Q: What chemical problem does this site pose for a binder?

A: The target is a pyridoxamine 5'-phosphate oxidase family protein from Zhenpiania hominis. The site is largely helical, with nonpolar side chains lying among acids and glutamines. A binder has to cover the greasy parts while accommodating polar groups that would otherwise face water. All structures and binding outcomes here are computed, not measured.

Q: Here is the target: MDEIMEFLKECKTSFVATCGGDQPYVRPQGFSMIYNGSLCFCTADEKATSKELKANPNVEISAANGTKFIRIRGKAEFQGQDAAEKALEMMPQLAQMVRPGKFEIFAVKGGTAVIADLTTGESKTIAL

And here is the starting nanobody, numbered sequentially along its chain: QVQLQESGGGLVQAGGSLRLSCAASGRTDNILFMAWFRQTPGKEREFVAAIIWSNGNPLYADSVKGRLTISRGNAKNTVSLQMNVLKPDDTAVYYCAAFQRLGDRYYLYWGQGTQVTVSS

In the binder's CDR3, Phe99 rests against target Leu88, Ala95 and Val98. Would Phe99Leu disrupt binding?

A: No, it is predicted to enhance binding, and this variant becomes the parent sequence. Leucine keeps Leu88 and Ala95 but lets go of Val98. Binder Phe33 loses Ala95, while framework residues Phe37, Phe47 and Trp110 gain contacts with target Gln93, Pro92 and Gln96, respectively. The smaller side chain may let the surrounding surface settle closer.

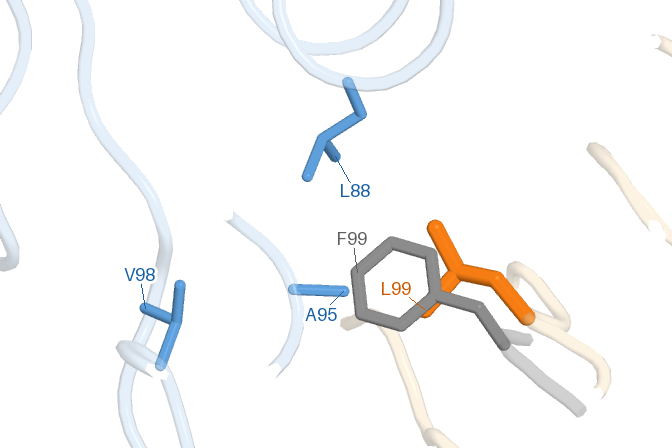
Phe99Leu beside target Leu88, Ala95 and Val98, with the old side chain gray, the new one orange and target residues blue. These views use one predicted model apiece and draw its polar contacts as dashes; only those that persist from model to model count as bonds in the text.

Q: Binder Arg101, also in CDR3, touches target Gln81 and forms a salt bridge with Glu85. How does binding shift, if at all, with Arg101Asp?

A: It shifts sharply downward in the prediction, so arginine stays. No reliable bound arrangement emerges. The likely cause is that a short acid replaces a long cation, removing the salt bridge and bringing like charges together.

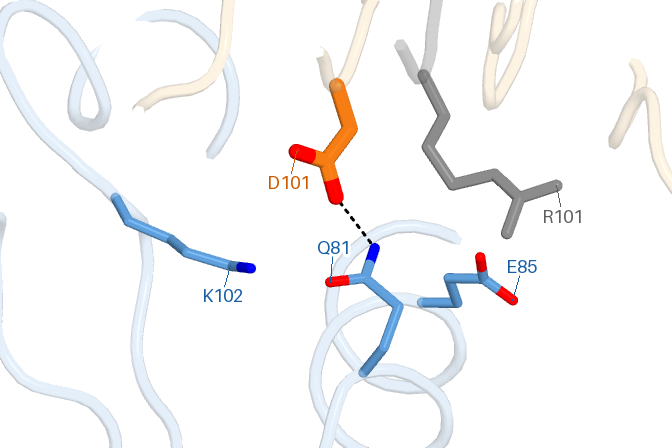
Arg101Asp with target Gln81, Glu85 and Lys102.

Q: The binder's CDR3 Tyr106 lies against target Gln81, Glu85 and Leu88, and hydrogen bonds to Glu85. Gain, loss or no change from Tyr106His?

A: Essentially no predicted change, and the parent sequence stands. Histidine touches the same residues and also bonds to Glu85, so one polar ring apparently substitutes for another.

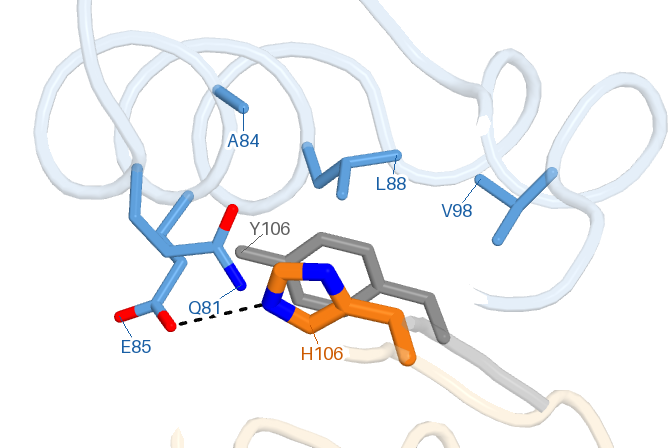
Tyr106His among target Gln81, Ala84, Glu85, Leu88 and Val98.

Q: In CDR2, binder Leu59 sits against target Pro92. Would Leu59Ile weaken binding?

A: No, modelled binding looks undisturbed, and leucine is kept. Isoleucine still meets Pro92, and binder Tyr106 picks up target Phe103. A similar amount of hydrocarbon probably covers the proline about equally well.

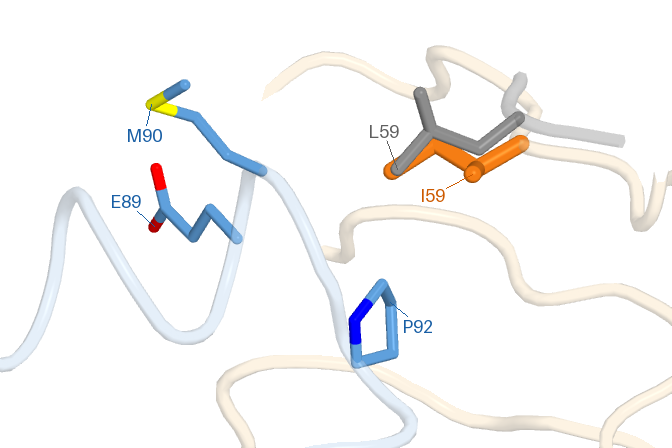
Leu59Ile near target Glu89, Met90 and Pro92.

Q: The binder's CDR1 Phe33 also touches target Pro92. Which way, if any, does binding move with Phe33Trp?

A: Upward, by prediction, and Trp33 joins Leu99 in the parent sequence. Tryptophan holds Pro92, reaches target Ala95 and hydrogen bonds to the backbone of target Leu88. The indole plausibly helps twice, with a broader face for nonpolar contact and an NH for a backbone carbonyl.

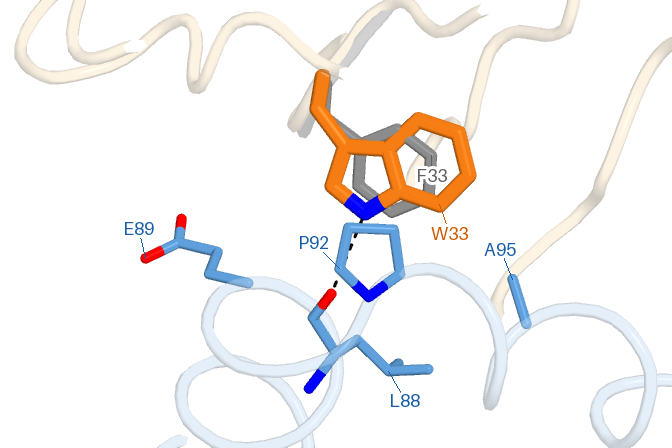
Phe33Trp with target Leu88, Glu89, Pro92 and Ala95.

Q: Binder Asp104, in CDR3, lies against target Lys102 and forms a salt bridge with it, and also makes a backbone hydrogen bond to target Gln81. Gain, loss or no change from Asp104Tyr?

A: A predicted loss, so aspartate remains. Tyrosine still touches Lys102, but the salt bridge and hydrogen bond disappear, and binder Tyr106 loses its packing on Gln81. Resting a ring on the lysine seems a poor exchange for pairing with its charge.

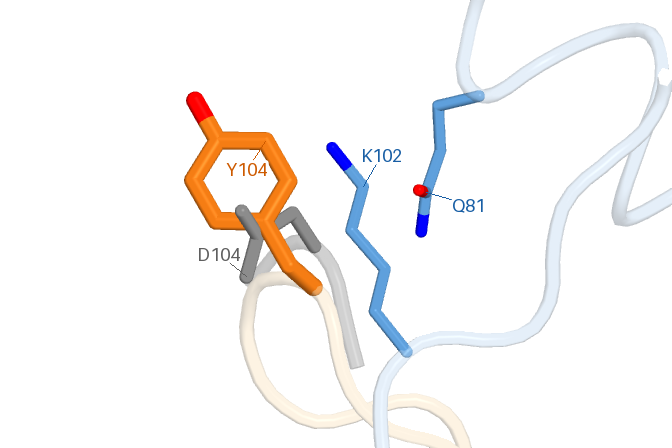
Asp104Tyr beside target Gln81 and Lys102.

Q: Would Leu59Gly, which removes the binder side chain lying on target Pro92, disrupt binding?

A: Yes, binding is expected to weaken, and the mutation is dropped. Glycine has no lasting contact with the target, and binder Tyr106 no longer packs against target Gln81. Uncovering the proline is the likely cost, though a looser backbone could contribute.

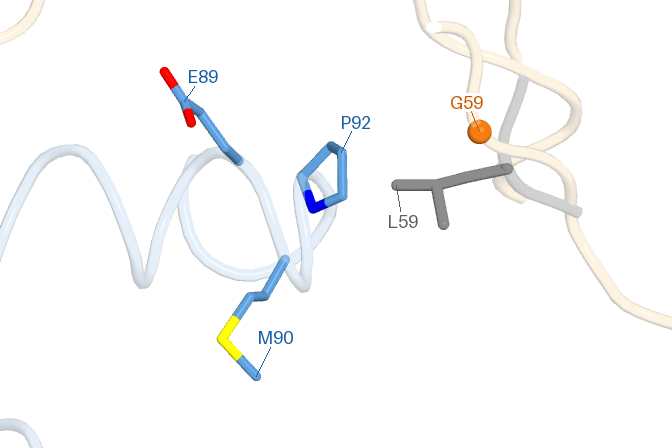
Leu59Gly near target Glu89, Met90 and Pro92.

Q: In the current parent sequence, Tyr106 touches target Gln81, Glu85, Leu88 and Val98, with hydrogen bonds to Gln81 and the Glu85 backbone. Does binding shift with Tyr106Arg?

A: Predicted binding doesn't shift appreciably, so tyrosine stays, but the binder sits differently. Arginine lies along target Glu85, Lys86 and Glu89, making a backbone hydrogen bond with Glu85 and a salt bridge with Glu89. Contacts rearrange elsewhere too: binder Trp33 trades target Ala95 for Glu89, and binder Ile52 loses Glu89. The new charge pair may offset the nonpolar contact given up.

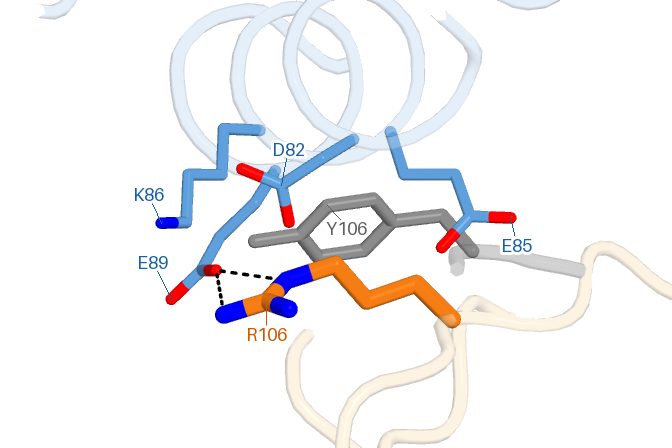
Tyr106Arg with target Asp82, Glu85, Lys86 and Glu89, the old binder superimposed on the new pose.

Q: Gain, loss or no change from Leu59Ala, which leaves the binder a methyl group where leucine meets target Pro92?

A: A loss in the model, and leucine is retained. Alanine makes no consistent target contact, and a new hydrogen bond from binder Arg105 to the backbone of target Pro100 does not make up for it. Since isoleucine is tolerated while glycine and alanine fall short, reaching the proline appears to be what matters.

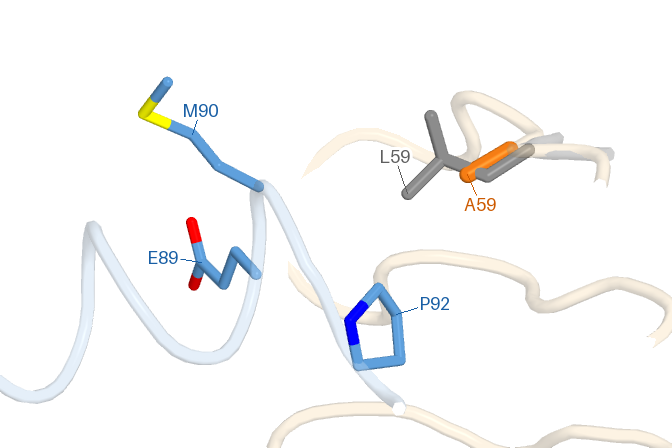
Leu59Ala near target Glu89, Met90 and Pro92.

Q: Would Arg101Tyr, replacing the binder residue that touches target Gln81 and pairs with Glu85, disrupt binding?

A: Yes, severely, according to the prediction, so Arg101 stays. Tyrosine keeps Gln81 but cannot form the salt bridge, and binder Tyr106 loses its hold on Gln81. With both an acid and a neutral ring faring badly, this position probably needs positive charge.

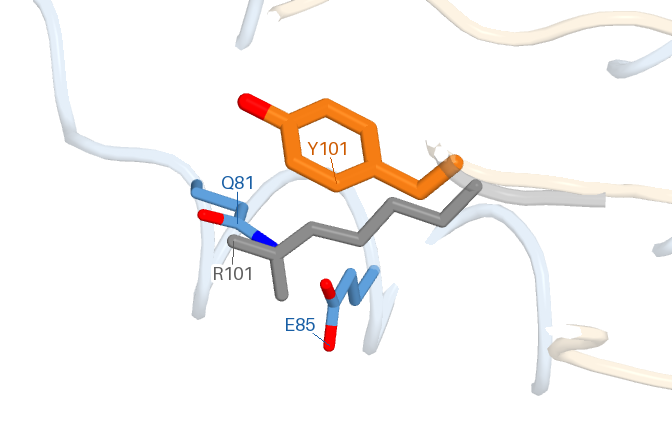
Arg101Tyr beside target Gln81 and Glu85.

Q: Binder Trp33 covers target Pro92 and Ala95 and bonds to the Leu88 backbone. What happens to binding with Trp33Met?

A: Computed binding drops steeply, and tryptophan is kept. The model cannot place this variant on the target with confidence. Methionine is hydrophobic, but it has neither a rigid, flat face nor a side-chain hydrogen bond donor, and both absences may count.

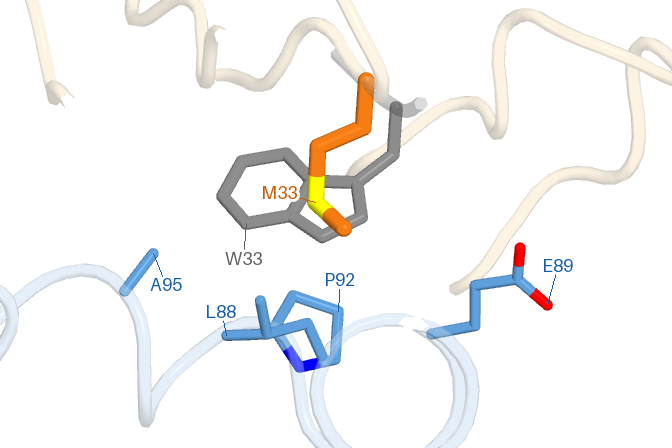
Trp33Met with target Leu88, Glu89, Pro92 and Ala95.

Q: Binder Leu99 touches target Leu88 and Ala95. Gain, loss or no change from Leu99Met?

A: A large predicted loss, so Leu99 remains. Methionine keeps only Ala95, and binder Leu108 comes away from target Gln96. Phenylalanine and leucine both reach Leu88, which suggests that this contact matters and that a slender, flexible chain fills the space poorly.

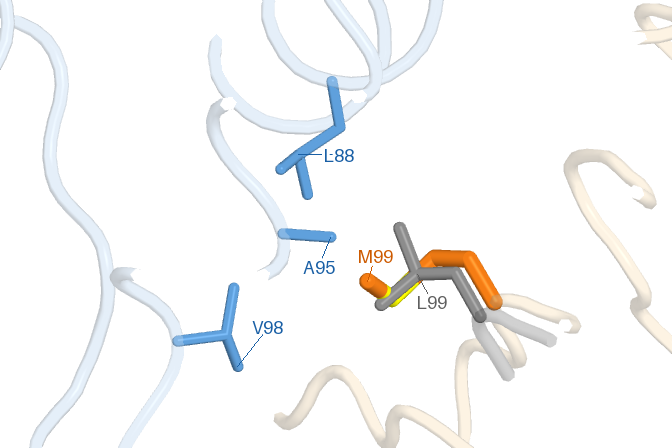
Leu99Met beside target Leu88, Ala95 and Val98.

Q: Would Trp33Tyr disrupt binding, with a phenol in place of the binder's indole against target Leu88, Pro92 and Ala95?

A: Yes, predicted binding is weaker, though less drastically than with methionine, and Trp33 stays. Tyrosine touches Pro92 and bonds to its backbone, but loses Ala95 and the bond to Leu88. A single ring seems to do part of the job, while the indole has better reach and a better placed donor.

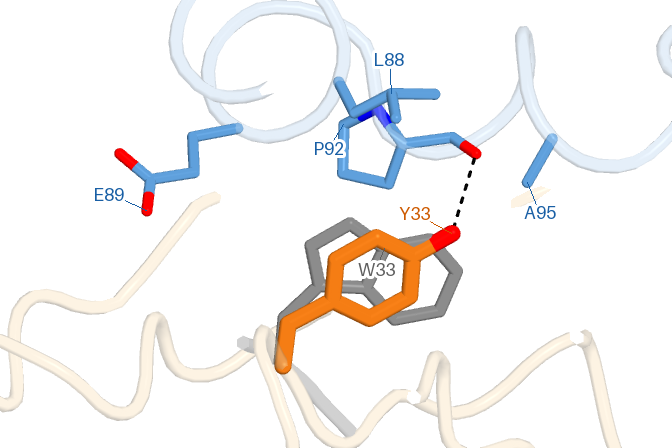
Trp33Tyr with target Leu88, Glu89, Pro92 and Ala95.

Q: In CDR2, binder Ile52 leans on target Glu89. How does binding respond, if at all, to Ile52Val?

A: It shifts downward in the model, so isoleucine is retained. Valine still touches Glu89, and the contacts alone don't explain the decline.

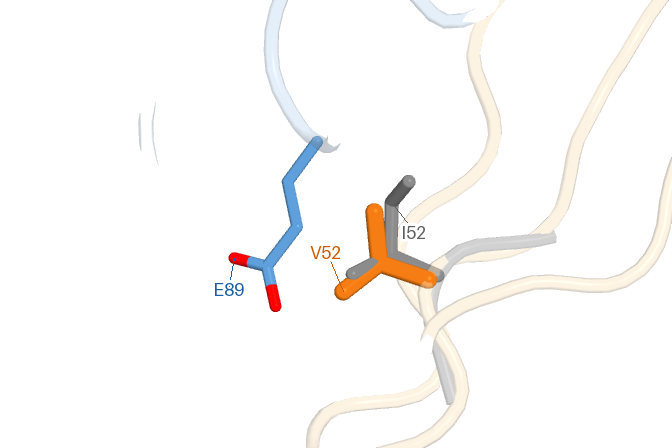
Ile52Val beside target Glu89.

Q: Binder Tyr106 lies on target Gln81, Glu85, Leu88 and Val98 and hydrogen bonds to the first two. Gain, loss or no change from Tyr106Phe?

A: A predicted gain, and Phe106 enters the parent sequence. The hydrogen bonds go, but the ring keeps those neighbors and adds target Ala84. Binder Arg101 gains a salt bridge with target Asp82, and binder Trp33 reaches target Glu89. Binder Asp104 now packs on Gln81 in place of target Lys102, keeping its salt bridge, while binder Leu99 loses target Ala95. Tyrosine, histidine and arginine all fare alike, so their polar bonds may only repay the cost of shedding water, a cost that a plain ring largely avoids.

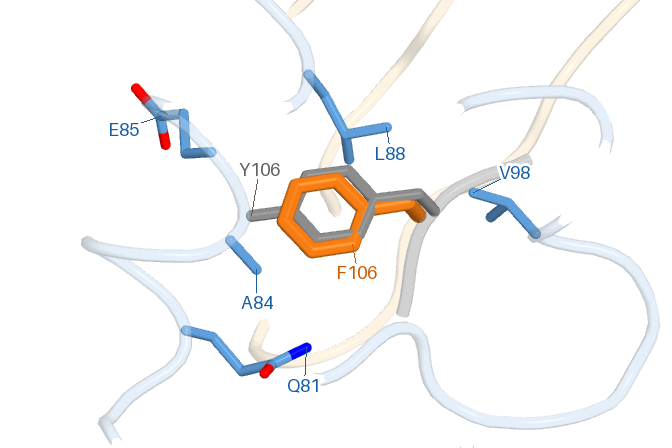
Tyr106Phe among target Gln81, Ala84, Glu85, Leu88 and Val98.

Q: The binder's CDR2 Gly56 has no persistent contact with the target. Would Gly56Asn disrupt binding?

A: No, it looks undisturbed in the prediction, and glycine stays. Asparagine does not engage the target either, which probably explains the indifference.

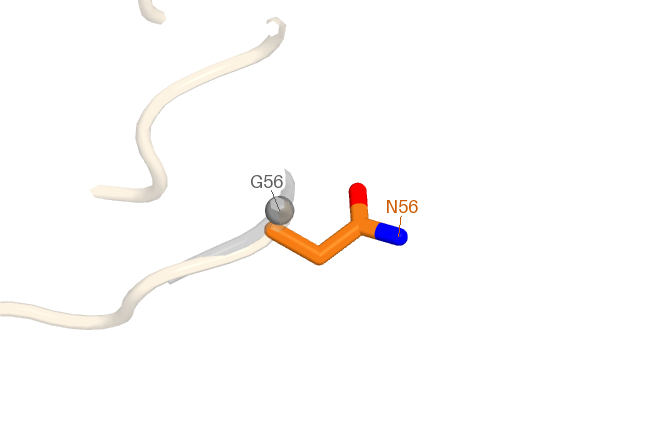
Gly56Asn, with no target residue near enough to draw.

Q: In CDR1, binder Leu32 touches target Glu85. Does Leu32Val move binding either way?

A: Modelled binding barely moves, and the parent sequence is unchanged. Valine touches both Glu85 and target Glu89, while binder Trp33 loses Glu89 and binder Ala50 loses target Pro92. These changes may roughly cancel.

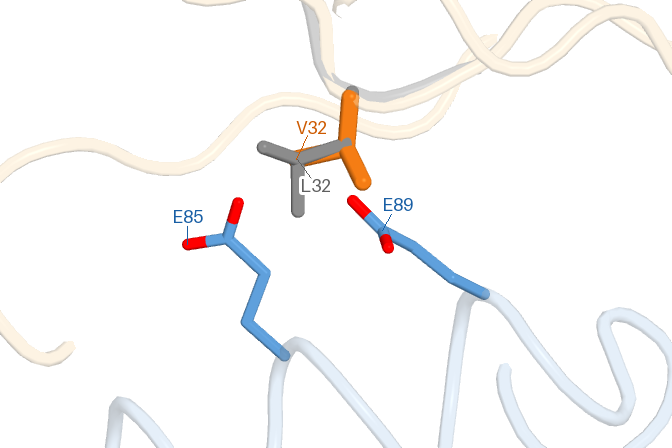
Leu32Val beside target Glu85 and Glu89.

Q: Binder Asn30, also in CDR1, makes no regular target contact. Gain, loss or no change from Asn30Gly?

A: No real change is predicted, so asparagine remains. Glycine also stays clear of the target, suggesting that this side chain adds little to the interface.

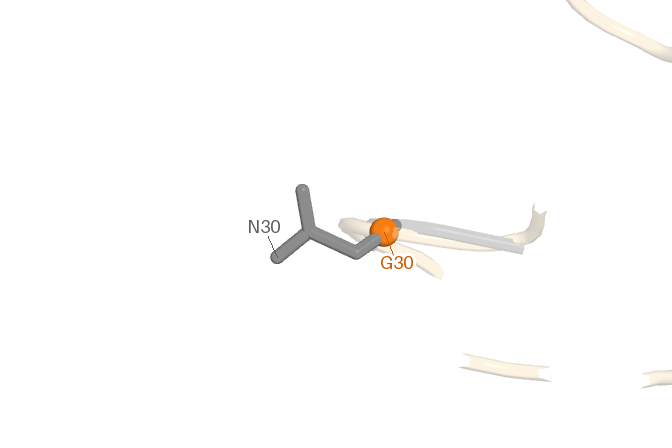
Asn30Gly, with no target residue within drawing range.

Q: Which design comes out best overall?

A: The one carrying Phe33Trp, Phe99Leu and Tyr106Phe. It is predicted to bind far better than the starting nanobody, and its interface is modelled with confidence.

Its sequence is: QVQLQESGGGLVQAGGSLRLSCAASGRTDNILWMAWFRQTPGKEREFVAAIIWSNGNPLYADSVKGRLTISRGNAKNTVSLQMNVLKPDDTAVYYCAALQRLGDRFYLYWGQGTQVTVSS

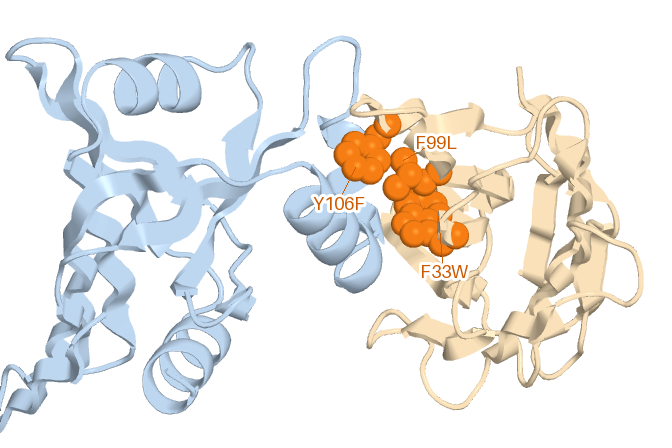
The whole final complex, with the target pale blue, the binder pale orange and the side chains that differ from the start as orange spheres.

Q: What does this target want from a binder?

A: The predictions favor closely fitted nonpolar side chains around target Leu88 and Pro92. On the binder, that means tryptophan at 33, which also bonds to the target backbone, leucine at 99 and phenylalanine at 106. Position 59 needs the reach of leucine or isoleucine, and 52 prefers isoleucine to valine.

They also favor complementary charges beside that patch: binder Arg101 facing target Asp82 and Glu85, and binder Asp104 facing target Lys102. Binder positions 30, 32 and 56 tolerate the substitutions tried, and polar residues at 106 are accepted but trail phenylalanine. The changes to avoid, by these predictions, are giving up either charged residue, putting methionine at 33 or 99, and shrinking the side chains at 33, 52 or 59.